The site to be covered on this bacterial type IV secretion protein, Rhs, mixes awkward chemistry. Its helices and loops present arginines, lysines and acidic side chains alongside exposed backbone and small hydrophobic patches. A binder must cover the nonpolar surface without stranding the polar groups beside it.

Target sequence: MKGGGNLSKPTISDPKLQNIVNDLYKGVANPNRIGTGTTADAIRNELLTGQSTSGRFHITKGQEYSRALEKWLNKIPNASYQDRLAAQSLLDDLKNALGVK

Starting binder: DEDDDDDFDFGSGGRRKIFRRVNRFMEKLFELAARVPDKEERRIFIKLIASFTDEFFDLIEEDD

The binder has 64 residues: an acidic N-terminal loop, two helices and a short tail. All structures and outcomes here come from computer prediction, not from an assay. Mutations are always in the binder, and each variant is compared with the parent sequence, the best design so far, which it replaces only by ranking better.

## Variant 1

Asp54Gln and Glu61Tyr remove acids from the end of helix 2 and the tail. Both form salt bridges with target Arg67, and Glu61 also reaches target Lys71. The modelled interaction gets weaker. Gln54 rests against target Gln63, Tyr61 contacts Arg67 without pairing its charge, and binder Asp58 loses its own bridge to that arginine. Leaving this basic patch without acidic partners is a plausible cost.

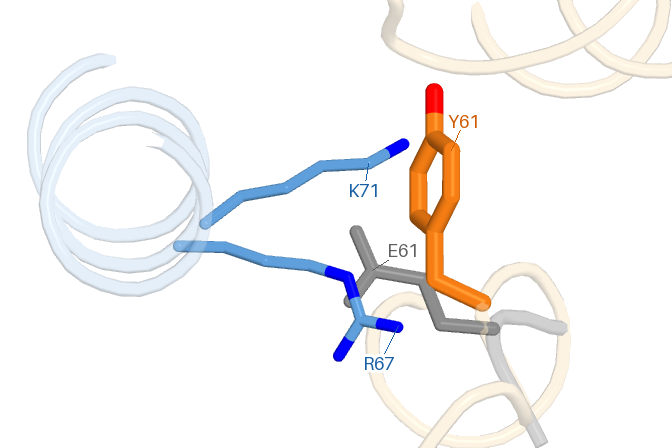
Glu61Tyr near target Arg67 and Lys71, with the old side chain gray, the new one orange and target residues blue. Each close-up shows one of several predicted models, with close polar atoms joined by dashes; a bond that most other predictions lack is treated as absent in the text.

## Variant 2

Phe8Glu changes a loop residue lying on target Ile20, and Phe30Ile changes a helix 1 residue lying on target Phe57 and Ile59. This variant ranks far worse, with no reliable binding pose. Both nonpolar contacts may suffer, one receiving a charge and the other a smaller, branched side chain.

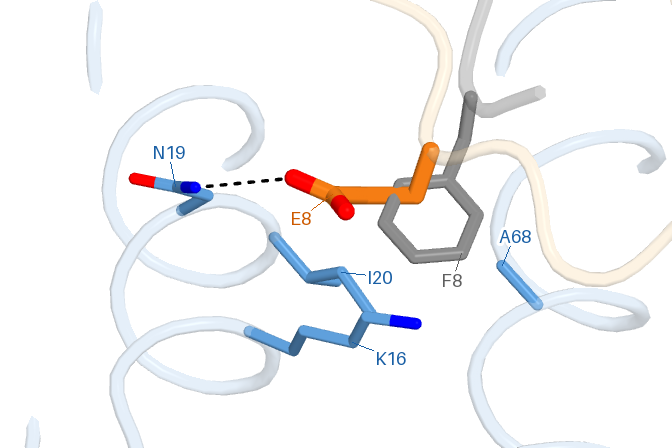
Phe8Glu near target Lys16, Asn19, Ile20 and Ala68.

## Variant 3

Asp4Asn and Glu31Gln turn acids into amides. Asp4, in the loop, grazes target Lys26, while Glu31 in helix 1 has no consistent partner. The modelled interaction gets stronger, making this the parent sequence. Asn4 remains peripheral, but Gln31 hydrogen-bonds to the backbone of target Gly55 and lies against target Phe57. Binder Glu27 trades its salt bridge with target Arg56 for a bond to that phenylalanine's backbone. An amide can donate a hydrogen bond where a carboxylate cannot, which may explain the gain.

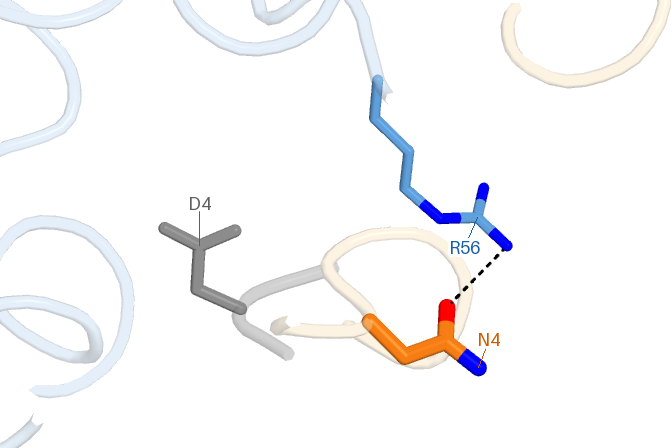
Asp4Asn near target Arg56, with the old binder overlaid on the new pose.

## Variant 4

Glu2Tyr and Asn4Glu alter loop residues that only brush the target, at Ser54 and at Lys26 and Arg56 respectively. The ranking is essentially unchanged. Tyr2 lies on target Lys26 and hydrogen-bonds to Arg33, while Glu4 meets target Arg56. Such contacts from a presumably flexible end may be worth little.

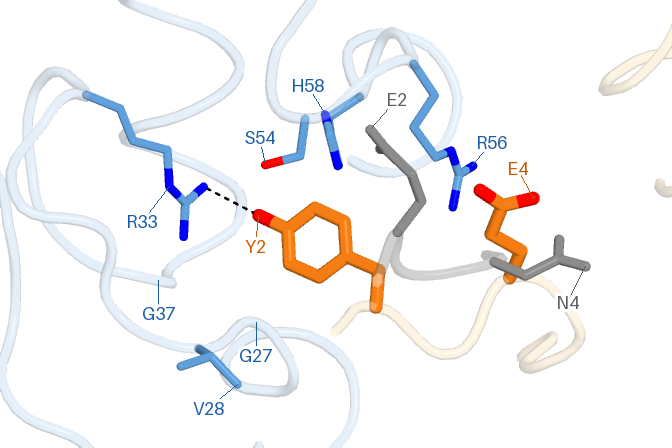
Glu2Tyr and Asn4Glu near target Arg33, Ser54 and Arg56, with the old binder overlaid on the new pose.

## Variant 5

Asp1Glu lengthens the first residue, which skims target Asn32, and Lys47Glu reverses a helix 2 charge at the fringe of target Leu47. The result ranks far worse, and the binder cannot be placed reliably. Such marginal contacts do not explain the loss.

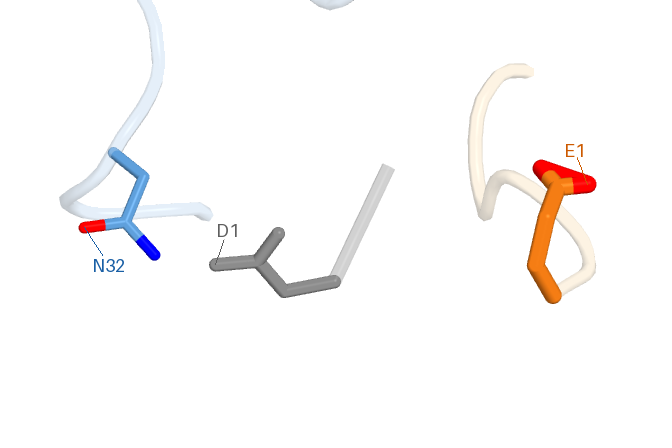
Asp1Glu near target Asn32, with the variant overlaid on the earlier pose.

## Variant 6

Phe10Trp enlarges a loop ring that covers target Glu64, Tyr65 and Ala68. In helix 2, Ile46Met changes a contact with target Gly50 and Phe57, and Thr53Arg one with target Thr60 and Gln63. Asp64Gly removes the tail's salt bridge to target Lys71. The modelled interaction becomes much weaker, leaving no trustworthy pose. With changes so widespread, none can be singled out.

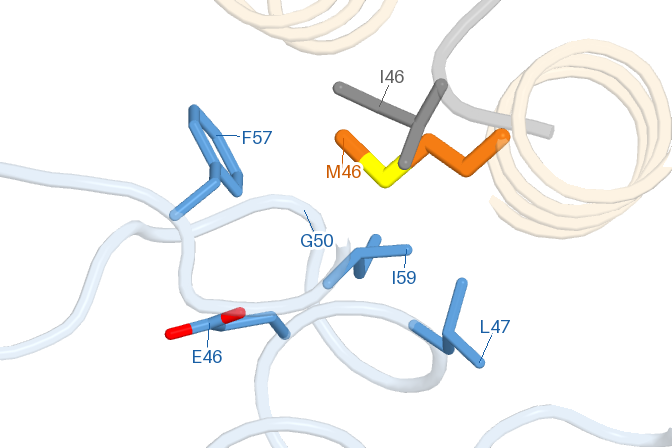
Ile46Met near target Leu47, Gly50, Phe57 and Ile59.

## Variant 7

Asn23Thr and Glu27Arg both fall in helix 1. Asn23 touches target Thr60 and hydrogen-bonds to Glu64; Glu27 lies against target Arg56 and bonds to the backbone of target Phe57. The pair ranks far worse and yields no dependable pose. Arginine at 27 would bring like charges together and could not accept a backbone hydrogen bond, though the threonine may also contribute.

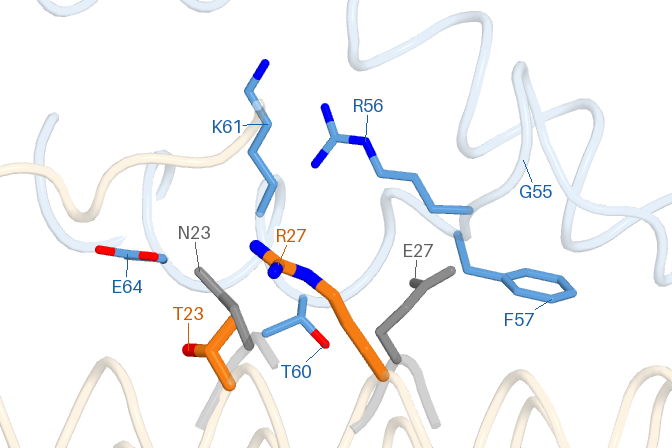
Asn23Thr and Glu27Arg near target Arg56, Phe57, Thr60 and Glu64.

## Variant 8

Glu2Trp replaces a glancing contact with target Ser54. Asp5Gln and Asp58Glu alter salt bridges to target Lys61 and Arg67 respectively, and Glu27Lys changes the partner of target Arg56 and Phe57. A much weaker interaction is predicted, without a settled pose. A positive charge at 27 is again suspect, as is the loss of acids facing a basic surface.

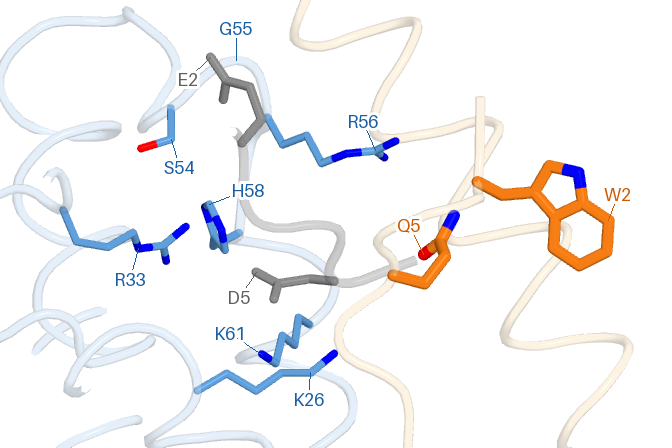
Glu2Trp and Asp5Gln near target Lys26, Ser54 and Lys61, with the variant overlaid on the earlier pose.

## Variant 9

Glu2Leu changes the loop residue that grazes target Ser54, and Ile46Tyr puts a ring where isoleucine sits on target Gly50 and Phe57. This design ranks worse. Leu2 only brushes target Asn30. Tyr46 adds contact with target Leu47 and bonds to the Gly50 backbone, but binder Arg42 loses its bond there and binder Arg43 stops leaning on target Leu48. The larger ring may gain its contacts at its neighbours' expense.

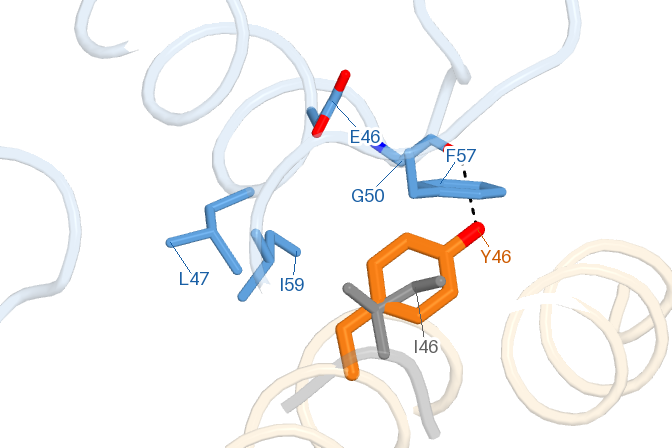
Ile46Tyr near target Leu47, Gly50 and Phe57.

## Variant 10

In the loop, Asp6Gln removes a salt bridge to target Arg56, and Phe10Pro removes the ring over target Glu64, Tyr65 and Ala68. Phe30Met alters the contact with target Phe57 and Ile59, while Ala50Trp enlarges a helix 2 residue whose backbone bonds to target Gln63. The ranking falls steeply, and no convincing pose emerges. Lost aromatic packing and crowding by tryptophan are both possible causes.

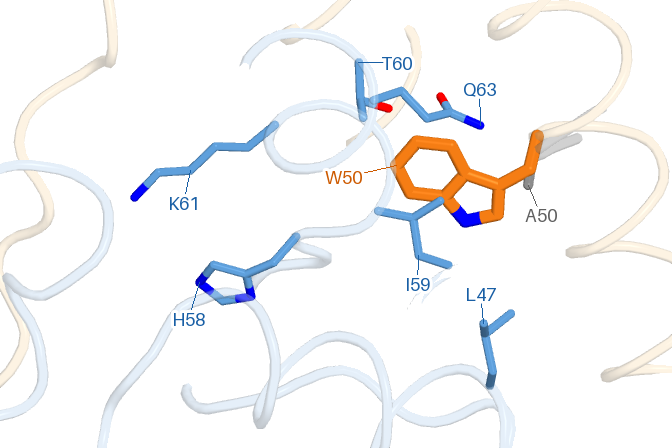
Ala50Trp near target Ile59, Thr60 and Gln63, with the variant overlaid on the earlier pose.

## Variant 11

Phe30Val shrinks the side chain on target Phe57 and Ile59, and Arg42His replaces a hydrogen-bond donor to the backbone of target Thr49 and Gly50. Asp54Gly removes a bridge to target Arg67, while Phe57Arg changes the binder ring spanning target Thr60, Gln63, Glu64 and Arg67. The variant ranks far worse, its placement uncertain. Losing an acid and adding a base beside Arg67 probably hurts, and glycine may loosen helix 2.

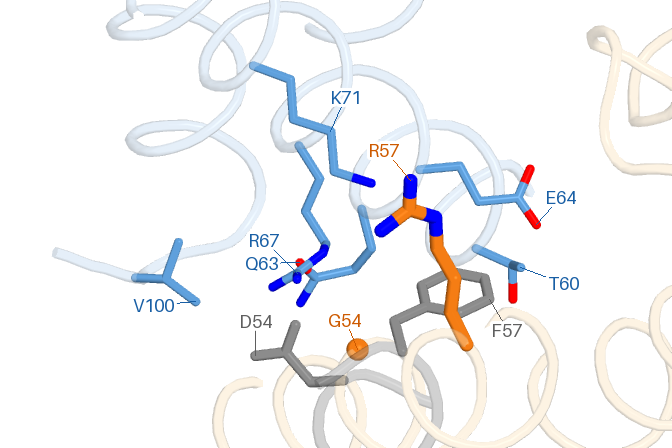
Phe57Arg and Asp54Gly near target Thr60, Gln63, Glu64 and Arg67.

## Variant 12

Gly11Phe adds a ring at a loop position with no lasting target contact. Asn23Arg lengthens the residue that touches target Thr60 and hydrogen-bonds to Glu64. The modelled interaction strengthens, and both mutations enter the parent sequence. Phe11 lies against target Lys71, while Arg23 keeps the Thr60 contact and forms a salt bridge with Glu64. Added packing, charge pairing or both could outweigh some contacts lost along helix 2.

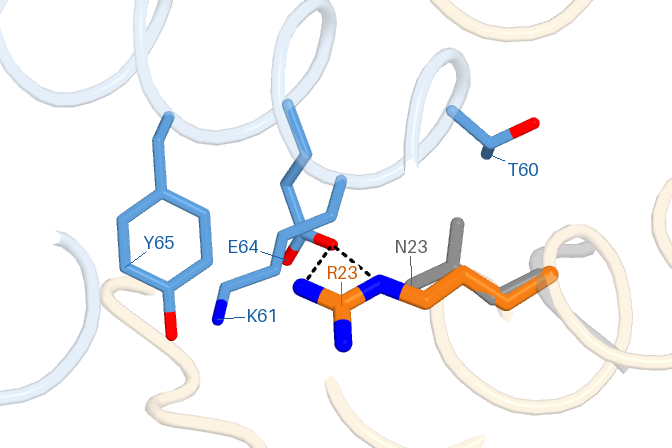
Asn23Arg near target Thr60, Lys61, Glu64 and Tyr65.

## Variant 13

Phe8Ile replaces a ring now contacting target Asn19, Ile20 and Tyr65, and Asp54Ala trims the partner of target Gln63 and Arg67. The ranking holds about level. Ile8 still rests on Tyr65, and Ala54 keeps only a backbone bond to Arg67. The salt bridge from 54 thus seems dispensable here, perhaps because binder Asp58 and Glu61 remain nearby.

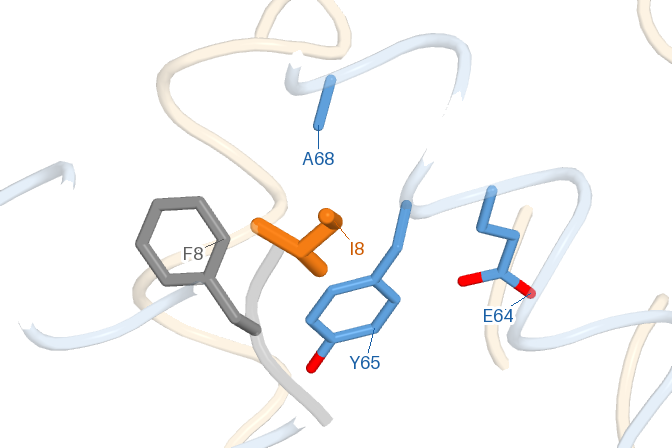
Phe8Ile near target Glu64, Tyr65 and Ala68, with the old binder overlaid on the new pose.

## Variant 14

Asp1Ser changes a faint contact with target Ser54, and Phe8Ala removes the ring on target Asn19, Ile20 and Tyr65. Glu27Ile replaces the acid bonded to target Phe57's backbone, and Phe30Met the ring on target Phe57 and Ile59. The modelled interaction is much weaker. Ser1 has no regular partner, Ala8 only skims target Glu64, Ile27 meets target Thr60, and Met30 keeps the old neighbours. Binder Gln31 also loses its bond to target Gly55. Reduced loop packing and lost backbone bonds probably both matter.

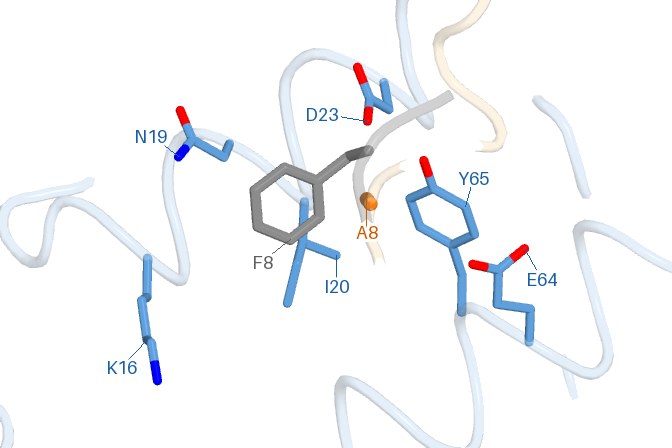
Phe8Ala near target Asn19, Ile20, Glu64 and Tyr65.

## Variant 15

Asp5Glu lengthens an acid paired with target Arg56 and Lys61. Along helix 2, Arg43Gln changes a donor to the backbone of target Leu47 and Leu48, Lys47Arg a residue grazing that Leu47, and Ala50Gln one backbone-bonded to target Gln63. The predicted interaction hardly changes. Gln43 preserves the backbone bonds, and Arg47 and Gln50 reach the backbone of target Leu98, but Glu5 disengages. Gains and losses appear to cancel.

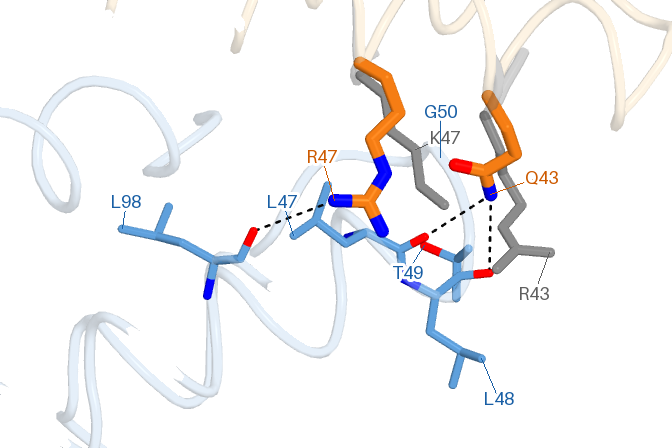
Arg43Gln and Lys47Arg near target Leu47, Leu48 and Leu98.

## Variant 16

Glu2Asp and Asp9Glu exchange loop acids, the first grazing target Ser54 and the second unengaged. Thr53Ser and Phe57Leu shrink helix 2 residues that both lie on target Thr60 and Gln63, with the ring extending to Glu64 and Arg67. This variant ranks better and becomes the parent sequence. Ser53 hydrogen-bonds to Thr60 and Gln63, and Leu57 retains Gln63, Glu64 and Arg67. Glu9 stays free, while binder Asp2 and Asp6 pair with target Arg33 and Lys26 respectively. A better helix fit or the rearranged loop could be responsible.

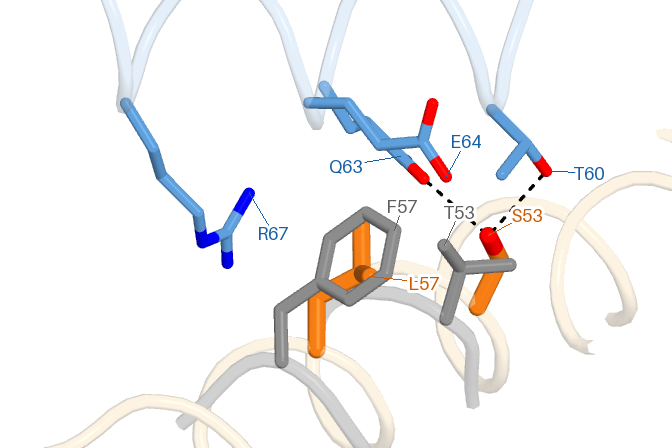
Phe57Leu and Thr53Ser near target Thr60, Gln63, Glu64 and Arg67.

## Variant 17

Arg23Gln neutralises the salt-bridge partner of target Glu64, and Glu27Ile replaces the acid touching target Arg56 and the Phe57 backbone. The modelled interaction weakens. Gln23 keeps a hydrogen bond to Glu64, but Ile27 finds no stable partner. As in the earlier Ile27 variant, binder Gln31 loses its bond to target Gly55, suggesting that Glu27 helps hold it in place.

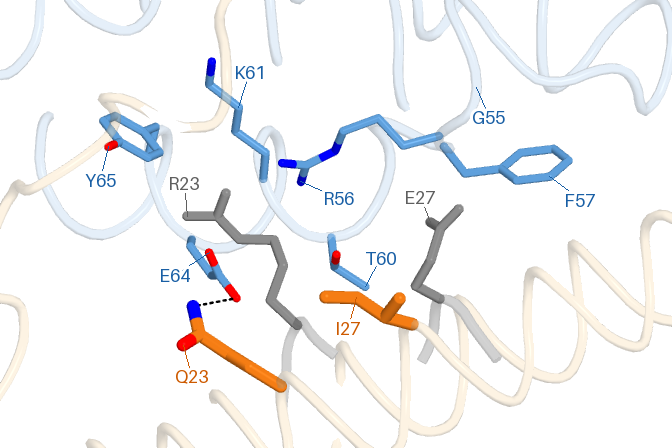
Arg23Gln and Glu27Ile near target Arg56, Phe57 and Glu64.

## Variant 18

Asp1Ala and Asp3Asn remove loop acids near target Arg56, with Asp3 also bridging to target Lys61. Phe19Met replaces a helix 1 ring on target Glu64, and Ser53Tyr enlarges the partner of target Thr60 and Gln63. The design ranks about the same. Ala1, Asn3 and Met19 make no persistent contacts, while Tyr53 lies on Thr60 and hydrogen-bonds to Glu64, perhaps compensating. Position 53 apparently need not be small.

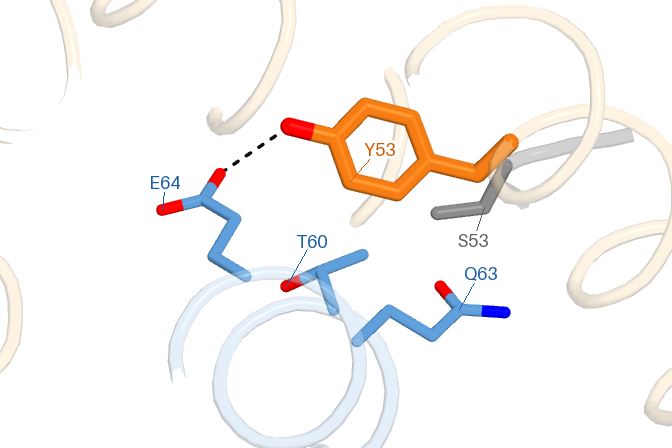
Ser53Tyr near target Thr60, Gln63 and Glu64.

## Variant 19

Phe30Pro replaces the ring on target Phe57 and Ile59, and Asp54Glu lengthens the acid contacting target Gln63 and Arg67. The outcome ranks far worse, with no credible pose. Proline is the likelier cause, since it both removes the ring and tends to break helices, although the glutamate is not tested alone.

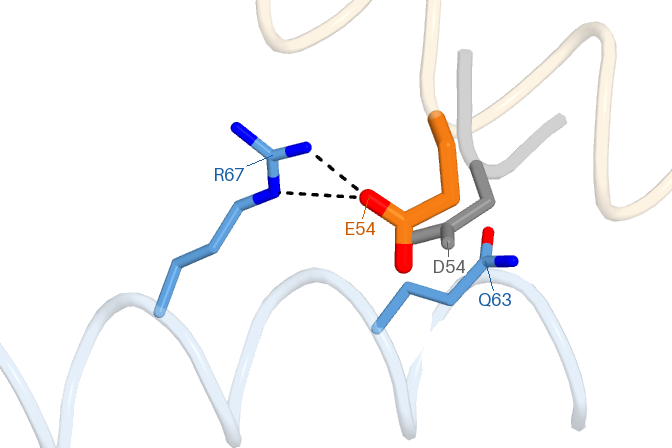
Asp54Glu near target Gln63 and Arg67.

## What the target asks of a binder

The best design is variant 16, which ranks far better than the start and has a confidently predicted interface. It carries Glu2Asp, Asp4Asn, Asp9Glu, Gly11Phe, Asn23Arg, Glu31Gln, Thr53Ser and Phe57Leu.

Final binder: DDDNDDDFEFFSGGRRKIFRRVRRFMEKLFQLAARVPDKEERRIFIKLIASFSDEFLDLIEEDD

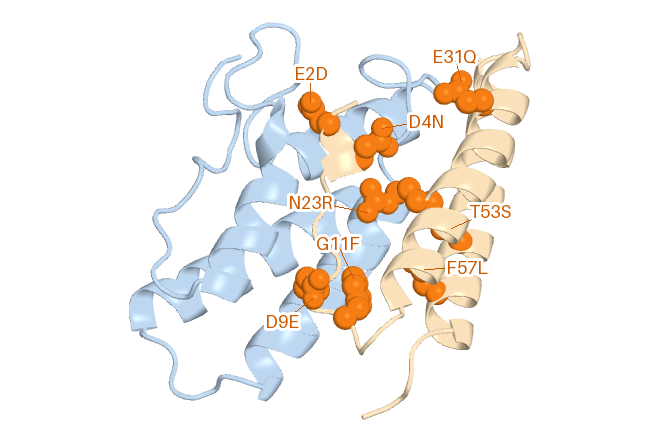
The final complex, with the target pale blue, the binder pale orange and side chains that differ from the start as orange spheres.

Every variant combines mutations, so individual preferences are inferences. On helix 1, the predictions favor phenylalanine at 30 over target Phe57 and Ile59, and glutamate at 27 and glutamine at 31 to bond with the target's loop backbone. Every variant altering 27 or 30 ranks worse. Arginine at 23 suits target Glu64.

On helix 2, they favor hydrogen-bond donors at 42 and 43 for the backbone of target residues 47 to 50, isoleucine at 46, a hydroxyl-bearing side chain at 53 and leucine at 57. Acids at binder positions 54, 58 and 61 complement target Arg67 and Lys71, though alanine is tolerated at 54. In the N-terminal loop, the predictions favor acids facing target Lys26, Arg33 and Lys61, with sizeable hydrophobic side chains at 8, 10 and 11 near target Ile20, Tyr65 and Ala68.

The changes to avoid, by these predictions, are positive charge at binder positions 27 or 57, loss of the ring at 30, a tiny or acidic residue at 8, and removal of several acids facing Arg67 at once.